# A minibinder on the sheet and helices of HypA

The binder covered a largely hydrophobic surface on the hydrogenase maturation nickel metallochaperone HypA, from the Terrabacteria group. This surface ran from a helical patch across the face of a β-sheet to an exposed strand edge and the C-terminal segment.

Target sequence: MDEAMLDGNAVAGLLQDVFAVETTTTIATCAGCGAPSPMGATQVYRGAGFVLRCPRCEQAMVTLVPADGRLWIGFPGIRTLQVPVDDS

Starting binder, 66 residues: YPINMEGPQMVVDVKGASREEIARQIERNLERHIRAQVGVLSKAHRKLIRILINMLMRHRDELVFN

Backbone model:
């Protein structure tokens, strides 16, 4: 939904700031090259959907593709994910 | 405690579904996948699920705006 061009962007900007903090603490280990990287460091490629790629070897790590009234979500290039525990 | 994410592709039925329904379908799929590996979801596992949902829904919202 596009309420207004500026309003939609402003909301996305606020959410991006929060998500950026969360994704910098989540570490994905690439299935292609084995390099650990923050999820926020992935390279975003837009085509028929979105593909997040490893910043080191460009392995497709996350795919999100809409088709035929369905959303196809895959993690073809993430061997492991981990998040630090913050309340010890 | 890393979670193995290599596995089958998730398919979420989005036709006629609200944003909240889509997010809930993703949550249930992620919970099922992680629970199959660890048995009992920890606080860290639930935080990871929430982060993934937020990320996926943000990118999905960008597709809808096309």
């Amino acid at each position: 939904m596009d309420e207004a061009m500026l309003d939609g962007n402003a909301v996305a900007g606020l959410l991006q700031d929060v998500f950026a903090v969360e994704t910098t603490t989540t570490i994905a280990t690439c299935a292609g090259c084995g390099a650990p990287s923050p999820m926020g460091a992935t390279q975003v490629y837009r085509g028929a959907g979105f593909v997040l790629r490893c910043p080191r070897c460009e392995q497709a790590m996350v795919t999100l593709v809409p088709a035929d009234g369905r959303l196809w979500i895959g993690f073809p290039g993430i061997r492991t994910l981990q998040v630090p525990v913050d309340d010890s | 405690y890393p979670i193995n994410m290599e596995g089958p592709q998730m398919v979420v039925d989005v036709k006629g579904a609200s944003r909240e329904e889509i997010a809930r379908q993703i949550e249930r799929n992620l919970e099922r996948h992680i629970r199959a590996q660890v048995g009992v979801l920890s606080k860290a596992h639930r935080k990871l699920i929430r982060i993934l949902i937020n990320m996926l829904m943000r990118h999905r919202d960008e597709l809808v705006f096309n």

In the starting model, the binder's strand paired with target L71 and I73, its N-terminal loop ran along target R79 to Q82, and its second helix lay across the sheet. All structures and outcomes here were computed rather than measured, with binding judged from how the modelled interfaces scored. Each candidate was made from the best design so far, called the template, and edits always refer to binder residues.

## 1. L30W

L30W was predicted to weaken binding. The leucine reached from the binder's first helix to target F75, and with tryptophan there the candidate had no reliable pose. The indole was probably too large for the space between helix and target.

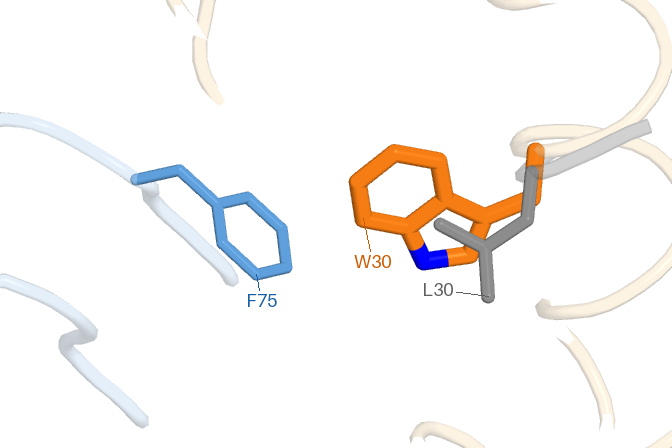
L30W beside target F75, with the old side chain in gray, the new one in orange and the target in blue. Only one of the repeated predictions is pictured each time, with dashes for its possible hydrogen bonds; the text counts only contacts that most of the models share.

## 2. R58K

R58K left predicted binding about the same, and the template kept its arginine. That residue, on the second helix, had no consistent target partner, and lysine only grazed target F19. The edit preserved the charge and apparently had little to disturb.

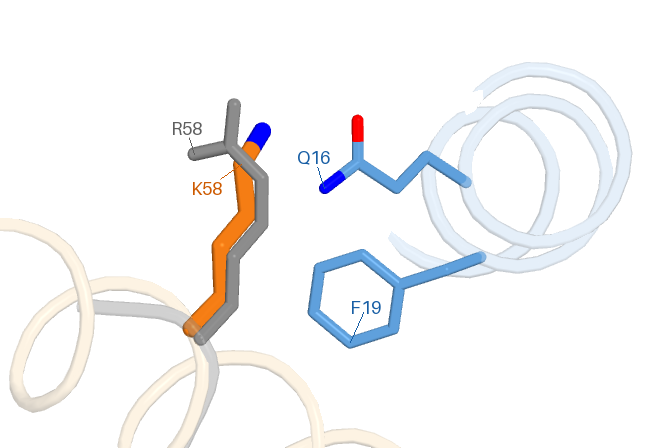
R58K with target Q16 and F19.

## 3. L56D

With L56D, predicted binding weakened. Leucine on the second helix had rested against target I73, whereas the aspartate candidate could not be placed with confidence. A carboxylate is costly to strip of water, and this nonpolar part of the sheet likely offered nothing in return.

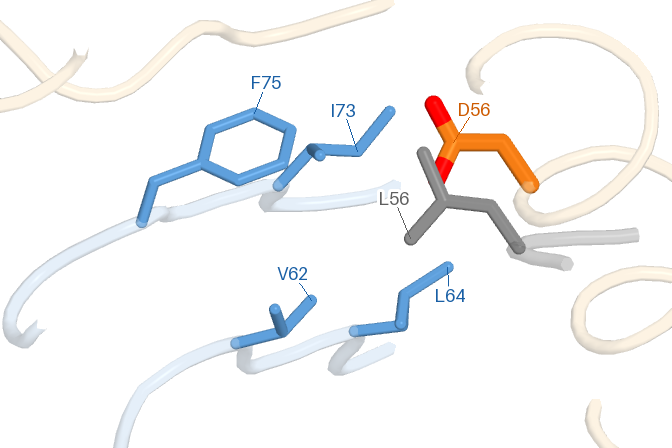
L56D among target V62, L64, I73 and F75.

## 4. M5Q

The M5Q candidate was predicted to bind more weakly. From the N-terminal loop, methionine nestled among target F75, I78 and L81 while its backbone hydrogen-bonded to that of target R79. No dependable pose emerged with glutamine, which has a similar reach but ends in a polar amide that probably suited this greasy pocket poorly.

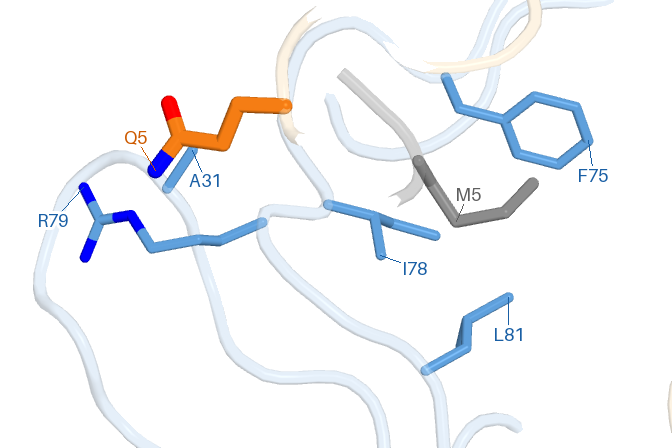
M5Q laid onto the template's pose, with target A31, F75, I78, R79 and L81.

## 5. I3Y

I3Y was predicted to weaken binding. The isoleucine made a backbone hydrogen bond with target L81, and the tyrosine candidate's placement was uncertain. Either residue could make that bond, so the contacts do not explain the loss, although the larger ring may have crowded the loop.

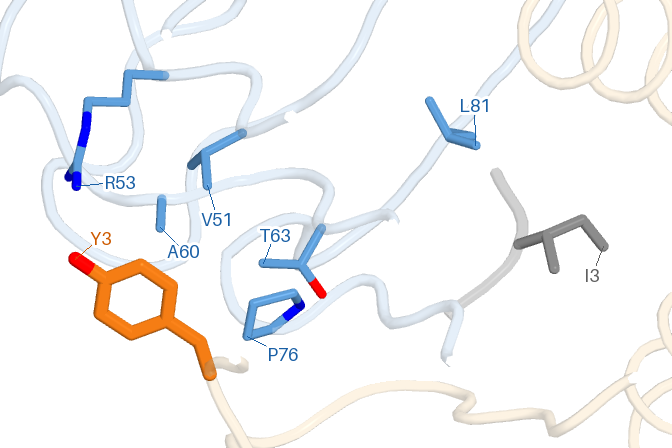
I3Y laid onto the template's pose, with target V51, R53, A60, T63, P76 and L81.

## 6. R60W

Predicted binding hardly moved with R60W, and the edit was not kept. Arginine and tryptophan both leaned on target L71 from the second helix. The aliphatic stem of arginine may already have supplied what that contact needed.

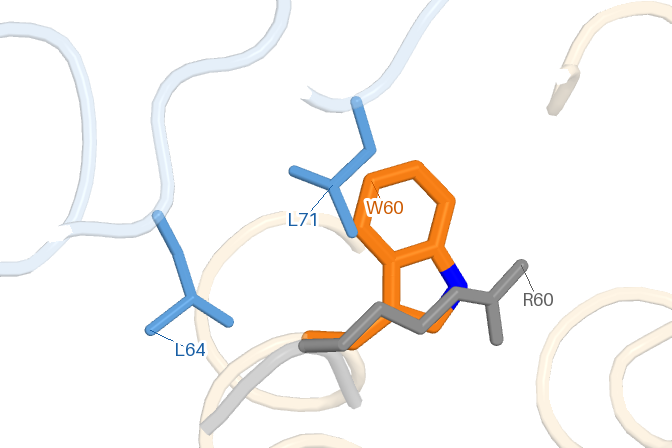
R60W with target L64 and L71.

## 7. Q9N

Q9N made no appreciable difference to modelled binding. Glutamine in the binder's strand lay against target I73, while the shorter asparagine only brushed target I73, G74 and F75. That packing seemed to count for little, and the template was unchanged.

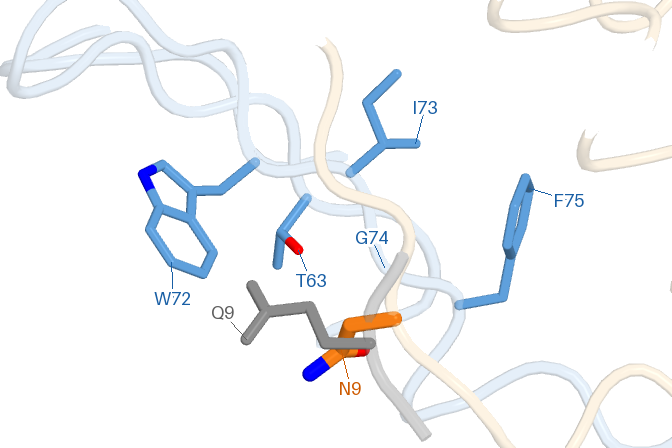
Q9N with target T63, W72, I73, G74 and F75.

## 8. D13S

D13S was predicted to be neutral and was set aside. Both side chains, at the end of the binder's strand, skimmed target G69 and R70. Elsewhere, binder E62 gained a salt bridge with target R46, while binder K15 and H59 lost their packing against target G69 and L52, respectively.

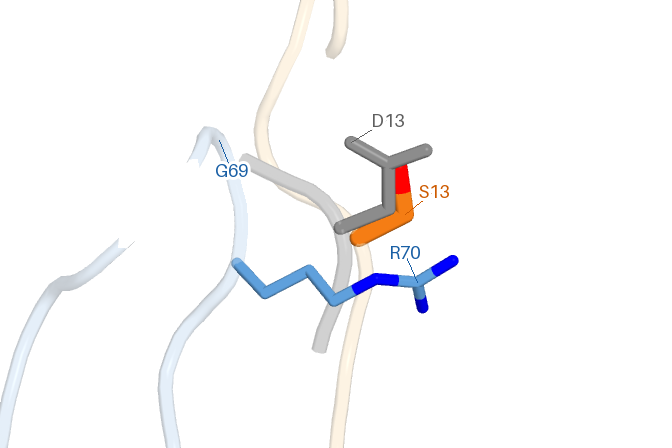
D13S beside target G69 and R70.

## 9. Y1G

Y1G was predicted to strengthen binding, and this candidate became the template. The terminal tyrosine had made only glancing contact with target L81 and Q82, and glycine made none that lasted. Binder K15 and H59 also stopped packing against target G69 and L52. The contacts do not explain the gain, though shedding a poorly engaged ring may have let the terminus settle more easily.

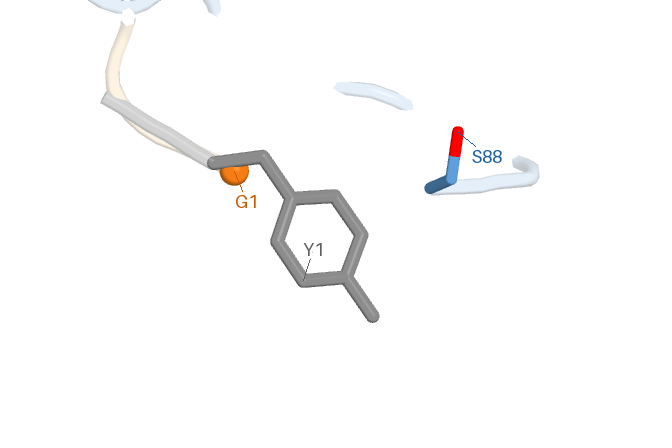
Y1G with target S88.

## 10. L56P

L56P was predicted to weaken binding severely. In this template the leucine sat against target L64 and I73, and proline left the candidate without a trustworthy pose. As with aspartate, a well-fitting hydrophobic side chain was lost. Proline also lacks a backbone amide hydrogen, so it probably distorted the second helix as well.

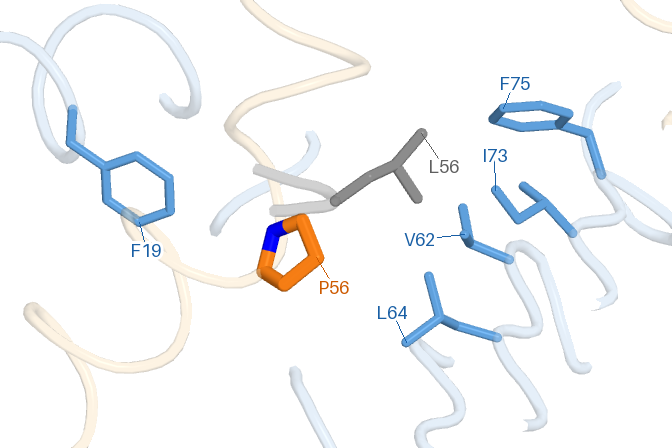
L56P laid onto the template's pose, with target F19, V62, L64, I73 and F75.

## 11. E62M

With E62M, predicted binding stayed level, so glutamate remained. It had no stable target contact in this template, whereas methionine packed against target V11 and F50 and made a backbone hydrogen bond to target R46. These additions near the end of the second helix may have been too exposed to matter.

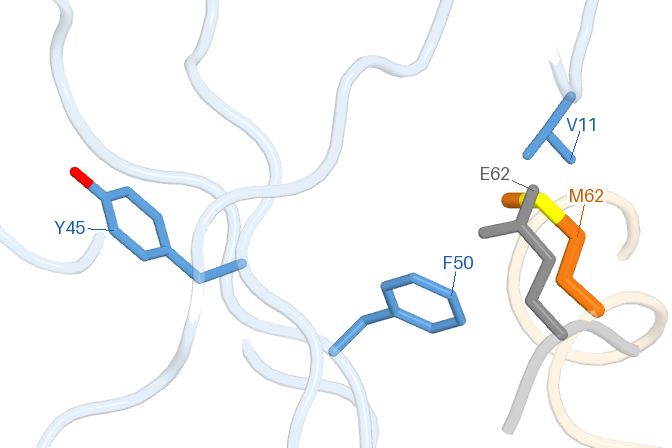
E62M with target V11, Y45 and F50.

## 12. M5S

Predicted binding fell sharply with M5S. Methionine had filled the space among target F75, I78 and L81, and the serine candidate could not be positioned reliably. Serine is both polar and too short to span that pocket. Together with the glutamine result, this suggested a need for length and hydrophobicity at once.

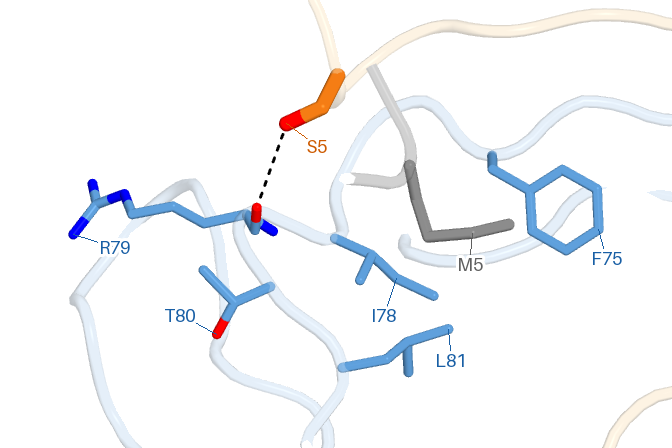
M5S with target F75, I78, R79, T80 and L81.

## 13. E6T

E6T had little effect on computed binding and was not carried forward. Glutamate had formed a salt bridge with target R79 in the starting model, but here it only grazed target I78 and R79, as did threonine. Binder R60 also lost its packing against target L71, at no evident cost.

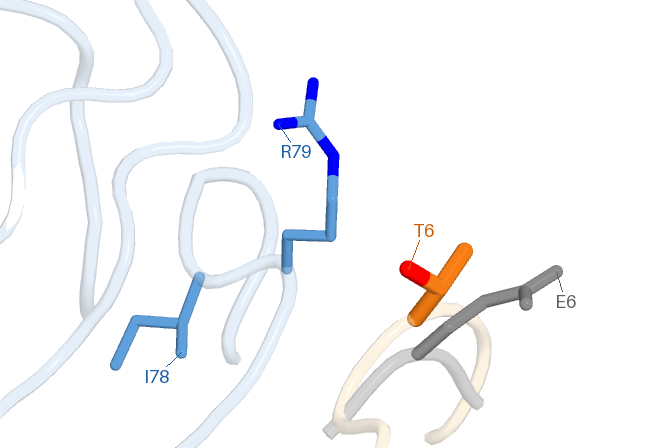
E6T beside target I78 and R79.

## 14. P8F

P8F was predicted to strengthen binding and joined Y1G in the template. Proline, just before the binder's strand, had no persistent target contact. Phenylalanine packed against target F75 and formed a backbone hydrogen bond with it, although binder L63 lost contact with target L64. Replacing proline frees a backbone amide and relaxes the chain's geometry, so the gain could have come from longer backbone pairing, from the ring, or from both.

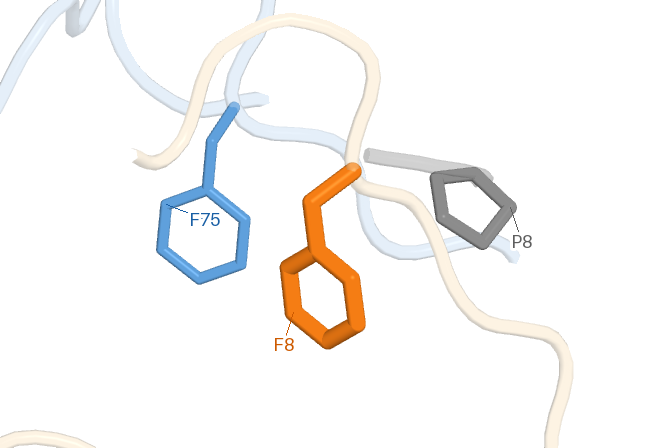
P8F beside target F75.

## 15. N54Y

The N54Y candidate was predicted to bind about as well as the template, which stayed in place. Asparagine had lightly touched target F19 and E22, while tyrosine settled against F19. Binder M55 and R58 lost their packing on that ring, and binder K47 gained packing and a salt bridge with target E22. The result looked like an even trade of contacts.

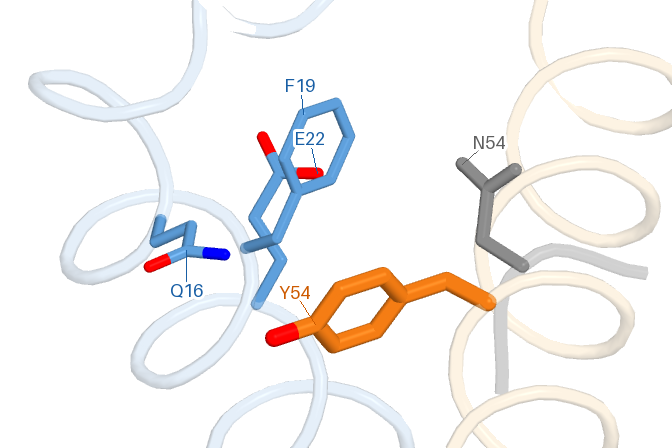
N54Y with target Q16, F19 and E22.

## 16. R58K

R58K, made on the current template, left predicted binding essentially unchanged and was not adopted. Arginine now lay against target Q16 and F19, and lysine held neither contact. Losing them without penalty suggested that this edge of the interface contributed little.

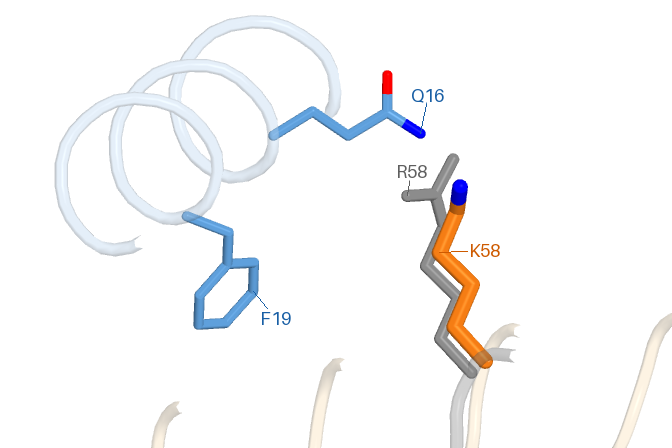
R58K beside target Q16 and F19.

## 17. H59F

H59F was predicted to strengthen binding greatly, and it entered the template. Histidine had packed only against target F50, whereas phenylalanine engaged target L15, V44, F50, L52 and L64. Neighbouring binder R58 also gained contact with target V18. With such a nonpolar lining, the pocket probably favored a phenyl ring over the smaller imidazole, whose nitrogens need hydrogen-bond partners when buried.

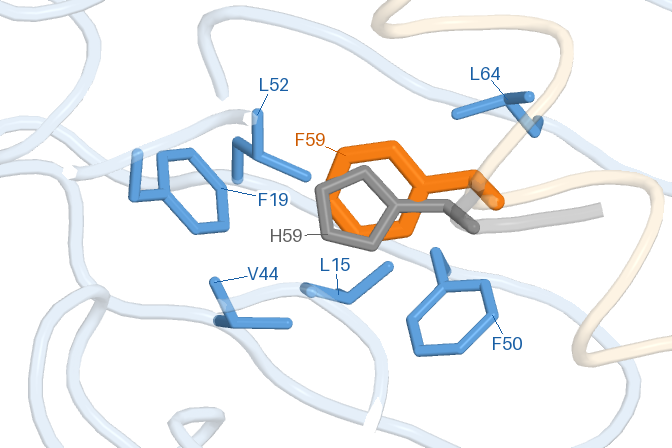
H59F among target L15, F19, V44, F50, L52 and L64.

## 18. A44S

A44S brought no clear change in predicted binding, and alanine was retained. Near the start of the second helix, alanine brushed target V83 and D87, and serine brushed target V83 and V85. Either small side chain appeared acceptable at this margin.

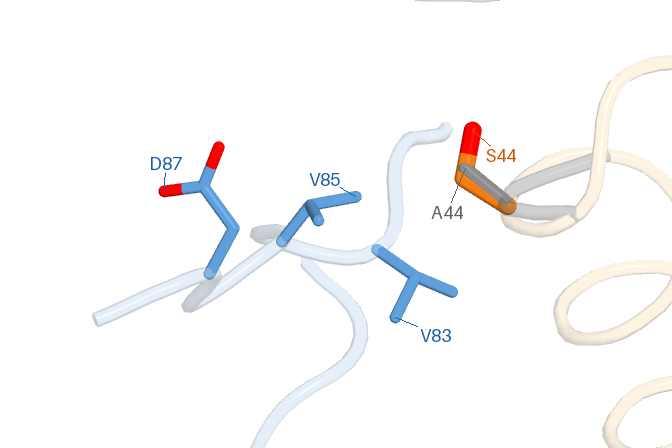
A44S with target V83, V85 and D87.

## The best design

The best design carried Y1G/P8F/H59F. Its interface was modelled with confidence, and it was predicted to bind far more strongly than the starting binder.

Final sequence: GPINMEGFQMVVDVKGASREEIARQIERNLERHIRAQVGVLSKAHRKLIRILINMLMRFRDELVFN

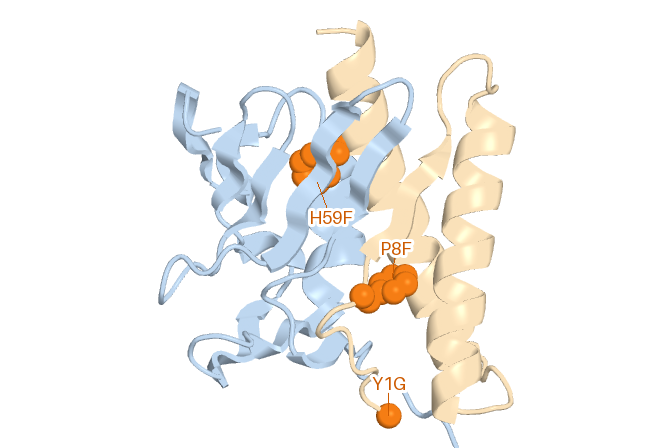
The final complex, with the target in pale blue, the binder in pale orange and the Y1G/P8F/H59F positions as orange spheres.

## What this target wants from a binder

The predictions favored hydrophobic anchors held in place by backbone pairing. Binder M10 and V12 paired with target I73 and L71, and binder I3 and M5 with target L81 and R79. Phenylalanine at binder position 8 extended the pairing to target F75 and added an aromatic contact.

Among the binder's side chains, the predictions most favored phenylalanine at 59 for the pocket around target F50 and L52, leucine at 56 against target L64 and I73, and a long, nonpolar methionine at 5 among target F75, I78 and L81. Glycine was preferred to tyrosine at the binder's N-terminus, for reasons the contacts left unclear. Binder positions 6, 9, 13, 44, 54, 58, 60 and 62 tolerated the edits tried without benefiting, even where contacts were added.

The predictions argued against polar or charged side chains at the binder's three anchors, proline at 56 within its second helix, and bulky aromatics in place of its I3 or L30.